# A nanobody against a bacterial PNPOx-like domain, swap by swap

The target is a bacterial pyridoxamine 5'-phosphate oxidase N-terminal domain-containing protein, and the chain used here may be only one domain of it. The binder is a nanobody, a single antibody domain that makes contact mainly through three loops, CDR1 to CDR3. Everything said here about structure and binding is inferred by computation, not observed at the bench, so whether any of these designs really binds is unknown.

Target sequence: MEEFKTAMGHLQEKFGNKDNLIGISTIALEPSTDGQPQPDARFVDAYYEDGAFYTVTYATTKKIQQITANPHVALCYVVDSFTATGRGENLGWVKAEKNLELAAKLREIFAEWYQDANNDEDPNTCILKVTLEQGLWNFPHEGRSTAIDFMAKTVVHKG

Starting nanobody sequence: EVQLLESGGGLVQPGGSLRLSCAASGRTSSRYKYGWFRQAPGKGREFVATIFMALGFTYYGDSVKGRFTISRDNSKNTAYLQMNSLRAEDTAVYYCAAVFHPERLSASESDYKYWGQGTQVTVSS

Backbone model:
Amino acid sequence: MEEFKTAMGHLQEKFGNKDNLIGISTIALEPSTDGQPQPDARFVDAYYEDGAFYTVTYATTKKIQQITANPHVALCYVVDSFTATGRGENLGWVKAEKNLELAAKLREIFAEWYQDANNDEDPNTCILKVTLEQGLWNFPHEGRSTAIDFMAKTVVHKG
Amino acid sequence: EVQLLESGGGLVQPGGSLRLSCAASGRTSSRYKYGWFRQAPGKGREFVATIFMALGFTYYGDSVKGRFTISRDNSKNTAYLQMNSLRAEDTAVYYCAAVFHPERLSASESDYKYWGQGTQVTVSS
Repeated sequence: MEEFKTAMGHLQEKFGNKDNLIGISTIALEPSTDGQPQPDARFVDAYYEDGAFYTVTYATTKKIQQITANPHVALCYVVDSFTATGRGENLGWVKAEKNLELAAKLREIFAEWYQDANNDEDPNTCILKVTLEQGLWNFPHEGRSTAIDFMAKTVVHKG
Repeated sequence: EVQLLESGGGLVQPGGSLRLSCAASGRTSSRYKYGWFRQAPGKGREFVATIFMALGFTYYGDSVKGRFTISRDNSKNTAYLQMNSLRAEDTAVYYCAAVFHPERLSASESDYKYWGQGTQVTVSS
């Protein structure tokens, strides 16, 4: 409880109120040539709030189609060795009434490039939410790690 | 609304080196990929190299791999192309181009939105 609230505070300090460049991996719609499931991955710019990352994208992209079929995602942040698993959800059009406040925040956070990349009048311009489920913060030079279970609200320190 | 200005072209002997610069101005961001393309007389544009400004990831065309190095300086919003071991077939107009990342992985010229005016590189005895 106390350690979980502390960990959430550290995540907010690290990722809050800024444009985070993160990698997300999804499950491809088609298996590999040997019939096995395969991942797909790309970088997105994301806003962090309260155990979730939000990005603006298009409903017609591979990542949205893949998340619609299978919502399980993995996430990584290359700078500080944070990785996580979570679930993706398409919240719908940026101009949908339920999204107006969040979309305004995202336009502010992503102001450096938002208007170059997005057409808000296109109903395919949507918000992708990734809710974190399990996270791992590695500190390899200190020989330690912190595992976070966002669903159980627990933290385990190792090393 | 990104403006790109190339510099550093010129005449050089085979085996020589040149360094091209692509300075970006206007609405710039480290979230852009900068690429170099080249066009020899009578040919279409050929992909040379690309760099993702935020993370420094690079990708090279097969004809230049091992001889050319793309790099960046985010404090100047500038990408560089170091060209070594130049050959006559490297003679071309070299264009800088830019496109928004994160999803645009591209060696294809059609994916790049912003283009510079080009700088001439001539490799001749």

Residues are numbered sequentially along each chain shown, not by an antibody scheme.

The site on the target mixes grease with charge. Leu21, Phe43, Trp113 and Ala117 offer nonpolar surface; Asp19, Asp45, Glu112 and Asp116 supply negative charge; Arg42 and Lys63 add a positive patch.

The starting nanobody meets this surface with all three loops. In CDR1, Arg31 forms salt bridges with target Asp19 and Asp45, while Tyr32 hydrogen-bonds to Asp116. In CDR2, Phe52, Leu55 and Phe57 cover target Leu21 and Phe43. In CDR3, Phe100 sits against Trp113 and Ala117, Glu103 pairs with Lys63, and Lys113 and Tyr114 both engage Asp116. This design is the first incumbent.

## 1. p.Tyr114Asn

The p.Tyr114Asn variant is set against the incumbent, and its predicted binding to the target is far inferior. The incumbent stays. Tyr114, in CDR3, hydrogen-bonds to target Asp116 and also packs against it. With asparagine there, the model cannot place the binder with confidence, so no replacement contact can be read. Asparagine is polar but much smaller and has no aromatic ring, and losing that ring probably matters.

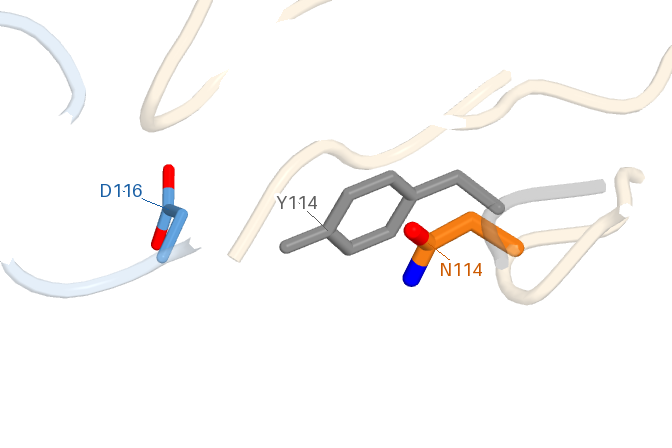
Close-up of p.Tyr114Asn near target Asp116, with the old side chain gray, the new one orange and the target's residues blue. In every panel, a dashed line is a polar contact in that particular model; a bond that most other predictions lack is treated as absent in the text.

## 2. p.Pro102Val

The binder with p.Pro102Val is predicted to underperform the incumbent, by a plain margin. The incumbent is kept. Pro102, in CDR3, makes only marginal contact with target Phe43 and Asp45. The valine version yields no trustworthy placement, so its own contacts are unknown. So slight a starting contact does not explain the predicted loss.

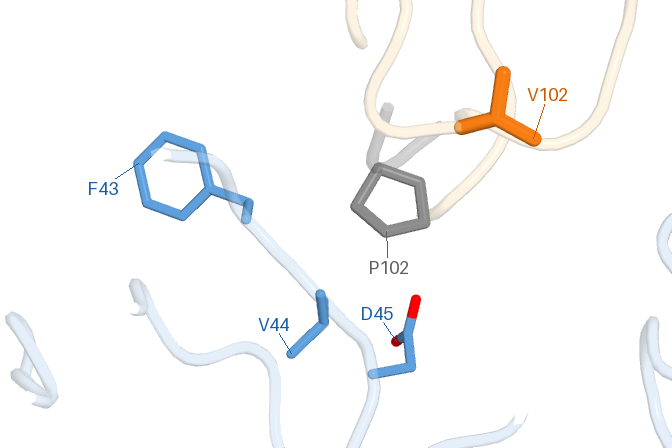
Close-up of p.Pro102Val, with target Phe43, Val44 and Asp45 drawn.

## 3. p.Pro102Ile

For the p.Pro102Ile variant, the predicted affinity is at parity with the incumbent, which therefore remains in place. The same marginal contacts with target Phe43 and Asp45 are at stake, and isoleucine makes no lasting contact with the target. Valine and isoleucine are both branched, nonpolar side chains, so greasiness alone cannot account for their different predicted results, and the contacts do not settle the matter.

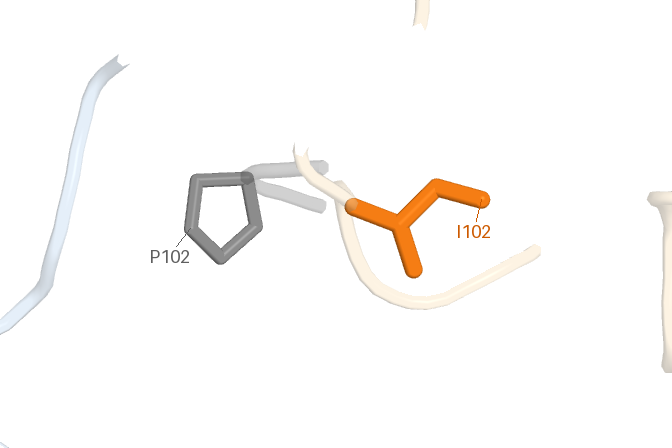
Close-up of p.Pro102Ile, with the old binder laid onto the new pose and no target residue close enough to be drawn.

## 4. p.Arg27Ile

Should p.Arg27Ile be adopted, the target is predicted to be held more tightly. The variant becomes the new incumbent. Arg27, in CDR1, uses its side chain to hydrogen-bond to the backbone of target Ala111. Isoleucine gives that up and finds no stable partner, and Arg31 nearby in the loop also loses its packing on Trp113. On contacts alone this looks like a step backward, so the predicted gain goes unexplained; at most, it suggests that the Arg27 hydrogen bond was worth little.

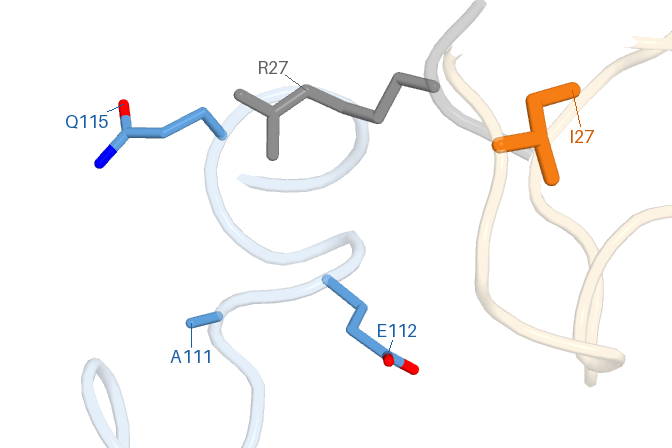
Close-up of p.Arg27Ile, with target Ala111, Glu112 and Gln115 drawn.

## 5. p.Tyr114Ala

The p.Tyr114Ala variant is set against the new incumbent, and its binding is predicted to be far inferior. The Arg27Ile design stays. Tyr114 still hydrogen-bonds to and packs on target Asp116. Alanine can do neither with its single methyl group, and the model finds no reliable pose for the variant. The likely reason is the loss of both the ring and the hydroxyl.

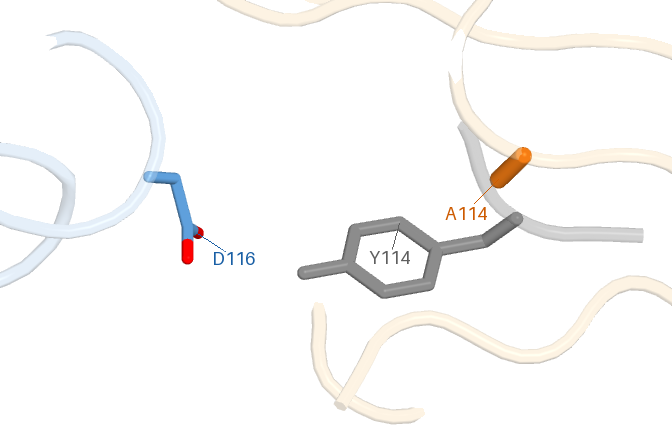
Close-up of p.Tyr114Ala, with target Asp116 drawn.

## 6. p.Pro102Val

The binder with p.Pro102Val, now built on the Arg27Ile background, is predicted to fall far short of the incumbent. It is not carried forward. In this background Pro102 packs against target Phe43, a firmer contact than in the starting design. The valine variant again lacks a dependable pose. Lost packing on Phe43 may contribute, though that cannot be checked without a pose.

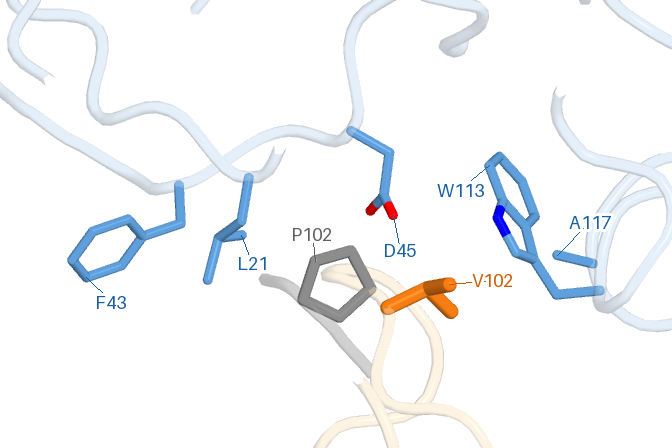
Close-up of p.Pro102Val, with target Leu21, Phe43, Asp45, Trp113 and Ala117 drawn.

## 7. p.Tyr114Asn

For the p.Tyr114Asn variant, retried on the Arg27Ile background, the predicted outcome is a large loss of affinity. The incumbent is unchanged. Tyr114 has the same role as before, a hydrogen bond to target Asp116 plus packing on it, and asparagine once more leaves the model without a credible arrangement. Changing residue 27 does not rescue the swap, which fits the inference that a small polar side chain cannot stand in for the aromatic one.

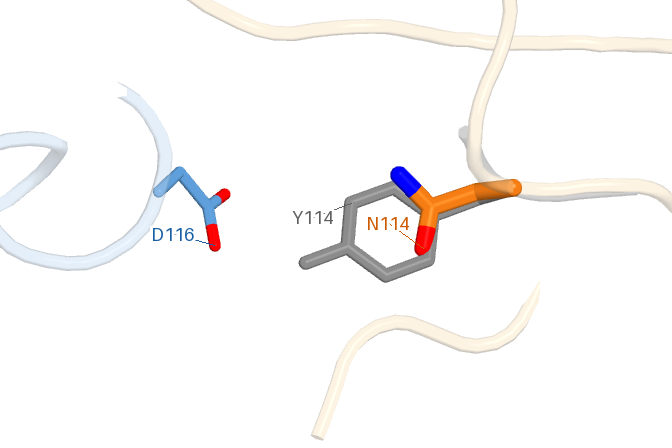
Close-up of p.Tyr114Asn, with the variant laid onto the earlier design's pose and target Asp116 drawn.

## 8. p.Arg31Glu

Should p.Arg31Glu be adopted, the target is predicted to be held much more weakly. The incumbent stays. Arg31, in CDR1, is the binder's busiest polar residue: it forms salt bridges with target Asp19 and Asp45, hydrogen-bonds to the backbone of Asp19, and packs on Leu21 and Asp45. The glutamate variant has no pose worth interpreting. The probable cause is charge, since a negative side chain would face two negative aspartates.

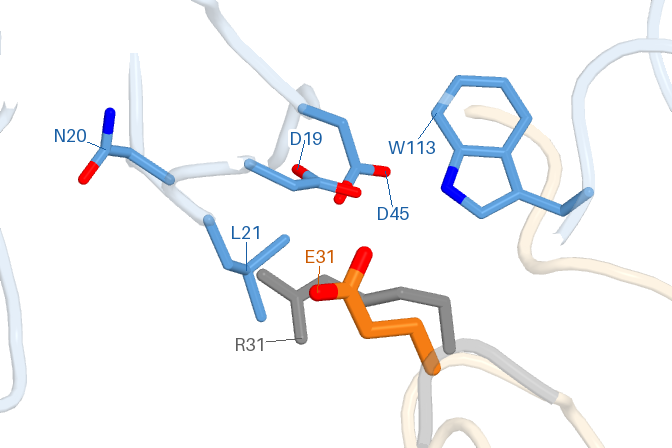
Close-up of p.Arg31Glu, with target Asp19, Asn20, Leu21, Asp45 and Trp113 drawn.

## 9. p.Arg31Ser

The p.Arg31Ser variant is set against the incumbent, and its predicted binding is again far inferior. Nothing is carried forward. The contacts at risk are the same: the salt bridges to target Asp19 and Asp45, the hydrogen bond to the Asp19 backbone, and the packing on Leu21. Serine is neutral and short, and the model reaches no secure placement. Since serine brings no repulsion, the loss of arginine's positive charge and reach is probably costly in itself.

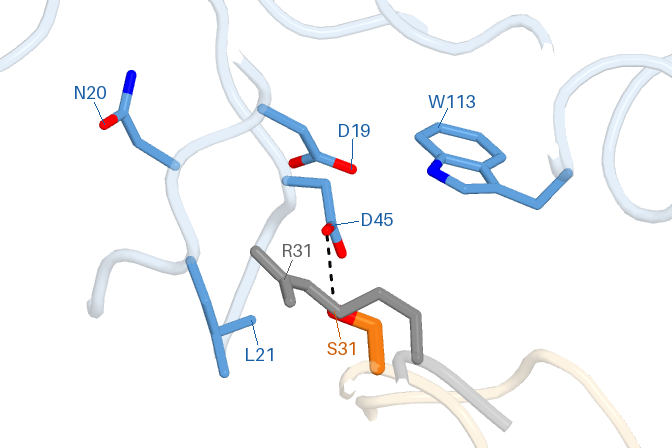
Close-up of p.Arg31Ser, with target Asp19, Asn20, Leu21, Asp45 and Trp113 drawn.

## 10. p.Tyr114Arg

The binder with p.Tyr114Arg is predicted to underperform the incumbent by a wide margin. The incumbent holds. Arginine is long and positive, so on paper it could pair with target Asp116, the residue Tyr114 hydrogen-bonds to and packs on. No confident pose emerges to show whether it does. The result is at least consistent with a need for the aromatic ring.

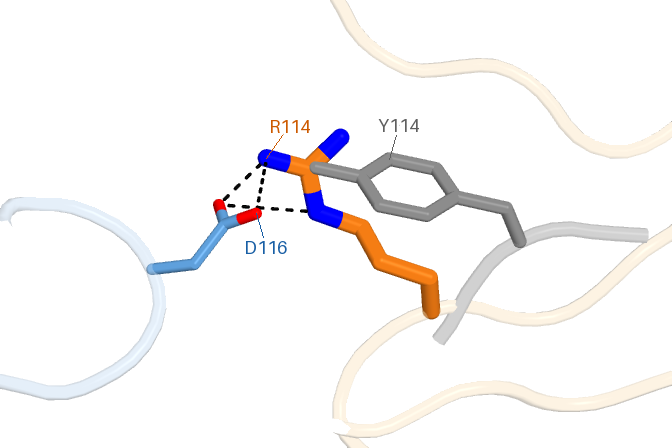
Close-up of p.Tyr114Arg, with target Asp116 drawn.

## 11. p.Phe100Ser

For the p.Phe100Ser variant, the predicted affinity drops sharply, and the incumbent remains. Phe100, in CDR3, lays its ring against target Trp113 and Ala117. Serine is small and polar, and the variant's placement is too uncertain to show any contact. The likely reason is that serine cannot cover the nonpolar surface that phenylalanine does.

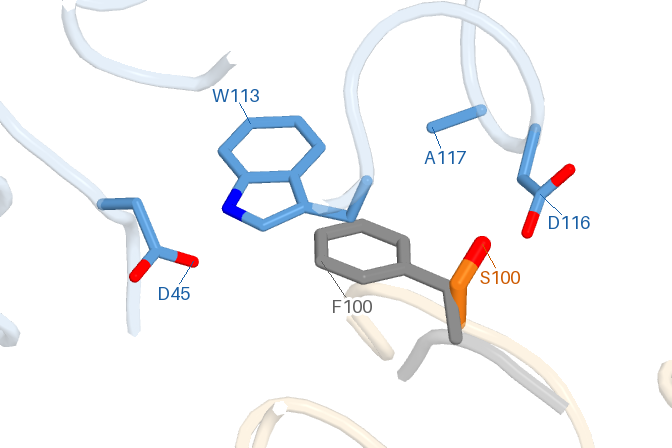
Close-up of p.Phe100Ser, with target Asp45, Trp113, Asp116 and Ala117 drawn.

## 12. p.Phe52Trp

Should p.Phe52Trp be adopted, the target is predicted to be held about equally tightly. The incumbent is retained. Phe52, in CDR2, packs on target Leu21; tryptophan keeps that contact and adds packing on Phe43. Both side chains are large and aromatic, so they probably do much the same job, and the extra contact brings no predicted benefit.

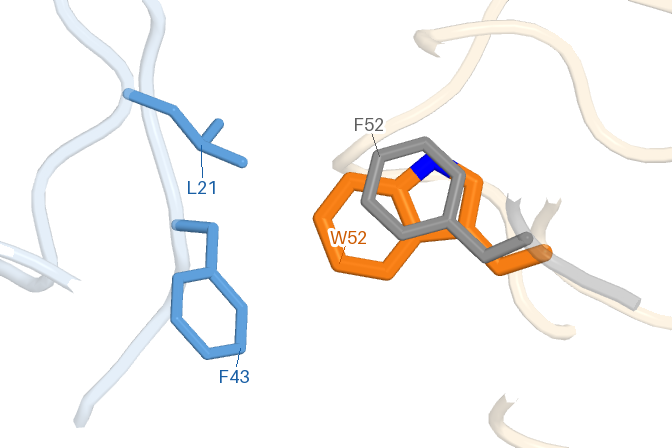
Close-up of p.Phe52Trp, with target Leu21 and Phe43 drawn.

## 13. p.Lys33Asn

The p.Lys33Asn variant is set against the incumbent, and its binding is predicted to be superior. It becomes the new incumbent, carrying both Ile27 and Asn33. Residue 33 lies in CDR1, yet neither the lysine nor the asparagine keeps a steady contact with the target. The swap removes a positive charge, but the contacts offer no explanation for the predicted gain.

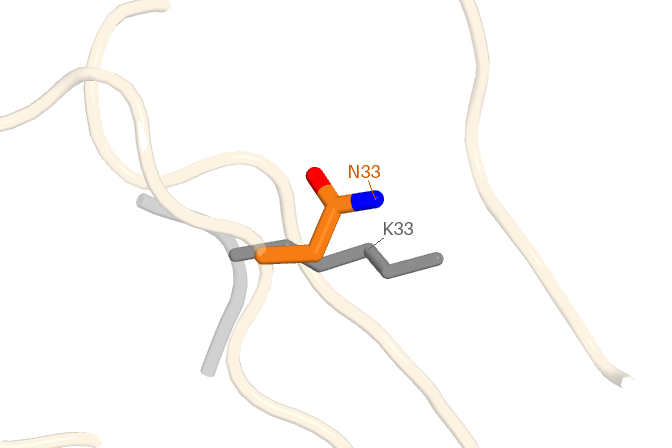
Close-up of p.Lys33Asn, with no target residue close enough to be drawn.

## 14. p.Tyr32Gln

The binder with p.Tyr32Gln is predicted to do far worse than the incumbent, which stays. Tyr32, in CDR1, packs on target Trp113 and hydrogen-bonds to Asp116. Glutamine could in principle still hydrogen-bond, but it has no ring to set against the tryptophan, and the model gives no firm pose. The missing aromatic surface is the likeliest reason.

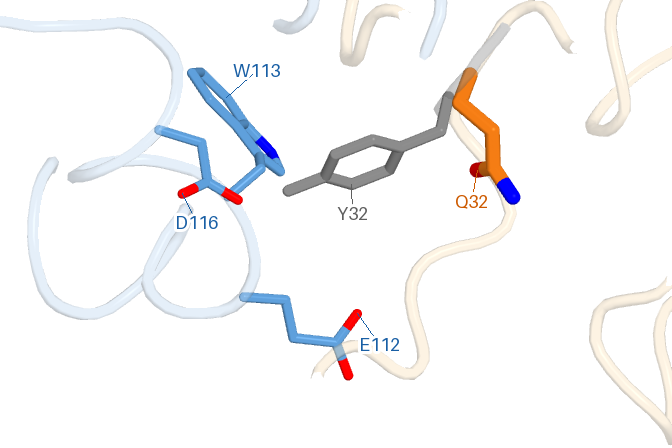
Close-up of p.Tyr32Gln, with target Glu112, Trp113 and Asp116 drawn.

## 15. p.Pro102Val

For the p.Pro102Val variant, now on the Ile27 and Asn33 background, a plain loss of affinity is predicted. The incumbent is kept. Here Pro102 only grazes target Phe43, and valine makes no lasting contact at all. So little is lost at the interface that the contacts do not account for the result.

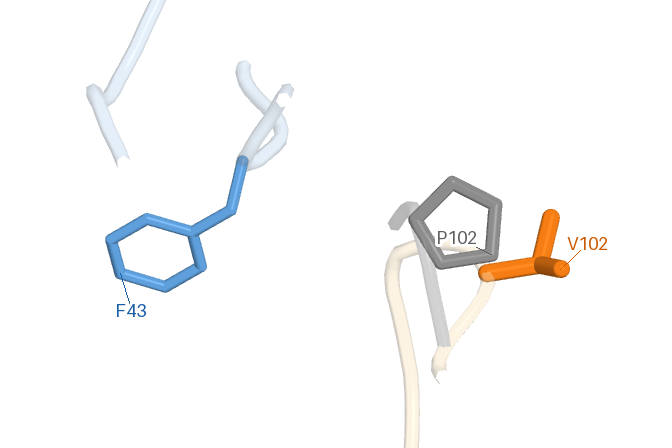
Close-up of p.Pro102Val, with target Phe43 drawn.

## 16. p.Tyr114Arg

Should p.Tyr114Arg be adopted on this background, the target is predicted to be held far more weakly. The incumbent stays. This time the contacts can be read: Arg114 does form a salt bridge with target Asp116, but the binder's Lys113 loses its own. Elsewhere, the Ser29 backbone gains a hydrogen bond to Glu112, and Phe100 packs on Asp45. One salt bridge seems merely to replace another while the tyrosine's packing disappears, which may be why the new contacts do not compensate.

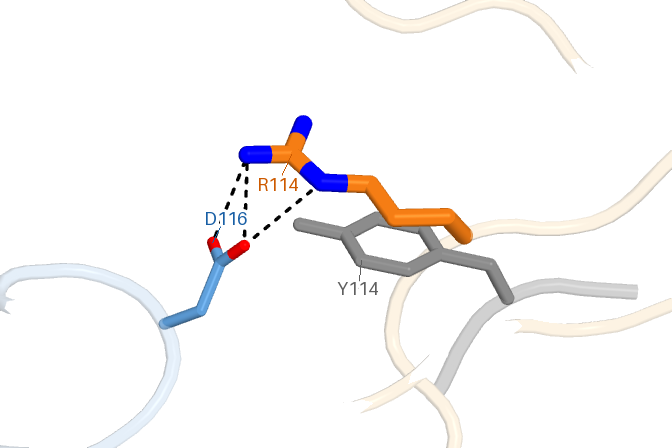
Close-up of p.Tyr114Arg, with target Asp116 drawn.

## 17. p.Phe100Tyr

The p.Phe100Tyr variant is set against the incumbent, and its predicted binding is superior. It becomes the new incumbent. Tyrosine keeps the packing of Phe100 on target Trp113 and Ala117 and adds a hydrogen bond to Asp45. The probable reason is that the ring is preserved while its added hydroxyl finds a polar partner.

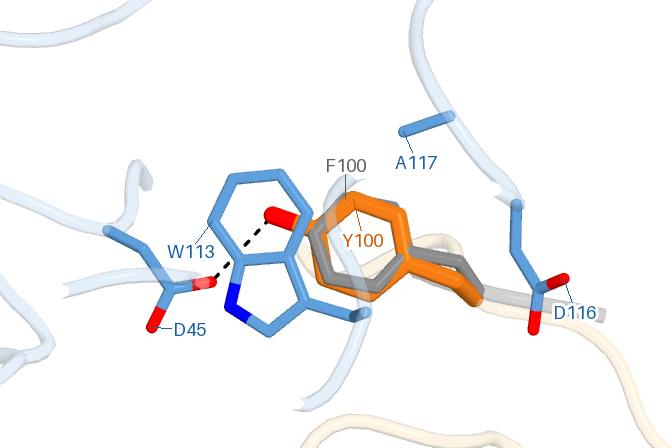
Close-up of p.Phe100Tyr, with target Asp45, Trp113, Asp116 and Ala117 drawn.

## The best design

The overall best is the starting nanobody with p.Arg27Ile + p.Lys33Asn + p.Phe100Tyr. It is predicted to bind far better than the start, and its modelled interface is confident.

Best nanobody sequence: EVQLLESGGGLVQPGGSLRLSCAASGITSSRYNYGWFRQAPGKGREFVATIFMALGFTYYGDSVKGRFTISRDNSKNTAYLQMNSLRAEDTAVYYCAAVYHPERLSASESDYKYWGQGTQVTVSS

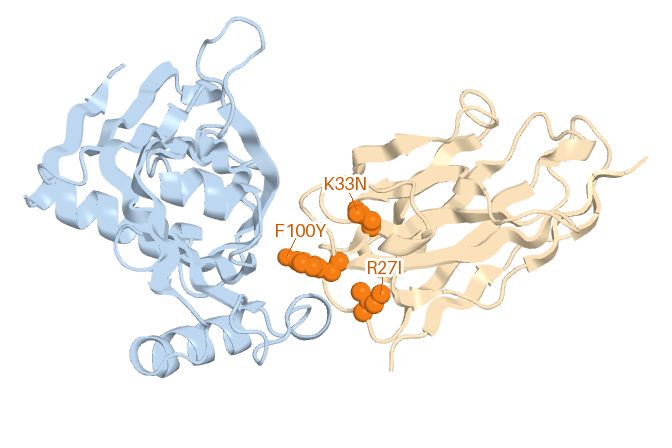
The whole final complex, with the target pale blue, the binder pale orange and the side chains that differ from the start shown as orange spheres.

## What this target wants from a binder

The predictions favor a binder that sets aromatic rings against the target's nonpolar patches and matches its acidic residues with suitable polar or positive groups.

Position 114 calls for tyrosine, which both packs on and hydrogen-bonds to target Asp116. Asparagine, alanine and arginine are all predicted to be far worse, and arginine is so even when it forms a salt bridge. Position 32 also favors tyrosine, beside Trp113 and Asp116, over glutamine. Position 100 needs an aromatic ring against Trp113 and Ala117; tyrosine is favored over phenylalanine, and serine is best avoided.

Position 31 should stay arginine, facing Asp19 and Asp45: losing the positive charge is predicted to be very costly, and so is reversing it. At position 52, phenylalanine and tryptophan serve about equally well over Leu21.

Some preferences come without a clear mechanism. Isoleucine at 27 and asparagine at 33 are favored although neither holds a steady contact. At 102, valine is disfavored on every background tried, while isoleucine matches proline on the one where it was tried.

Leu55, Phe57, Glu103 and Lys113 also line the modelled interface, with Glu103 pairing with Lys63 and Lys113 with Asp116. No swap tests them directly, so keeping them is a cautious choice, not a demonstrated need.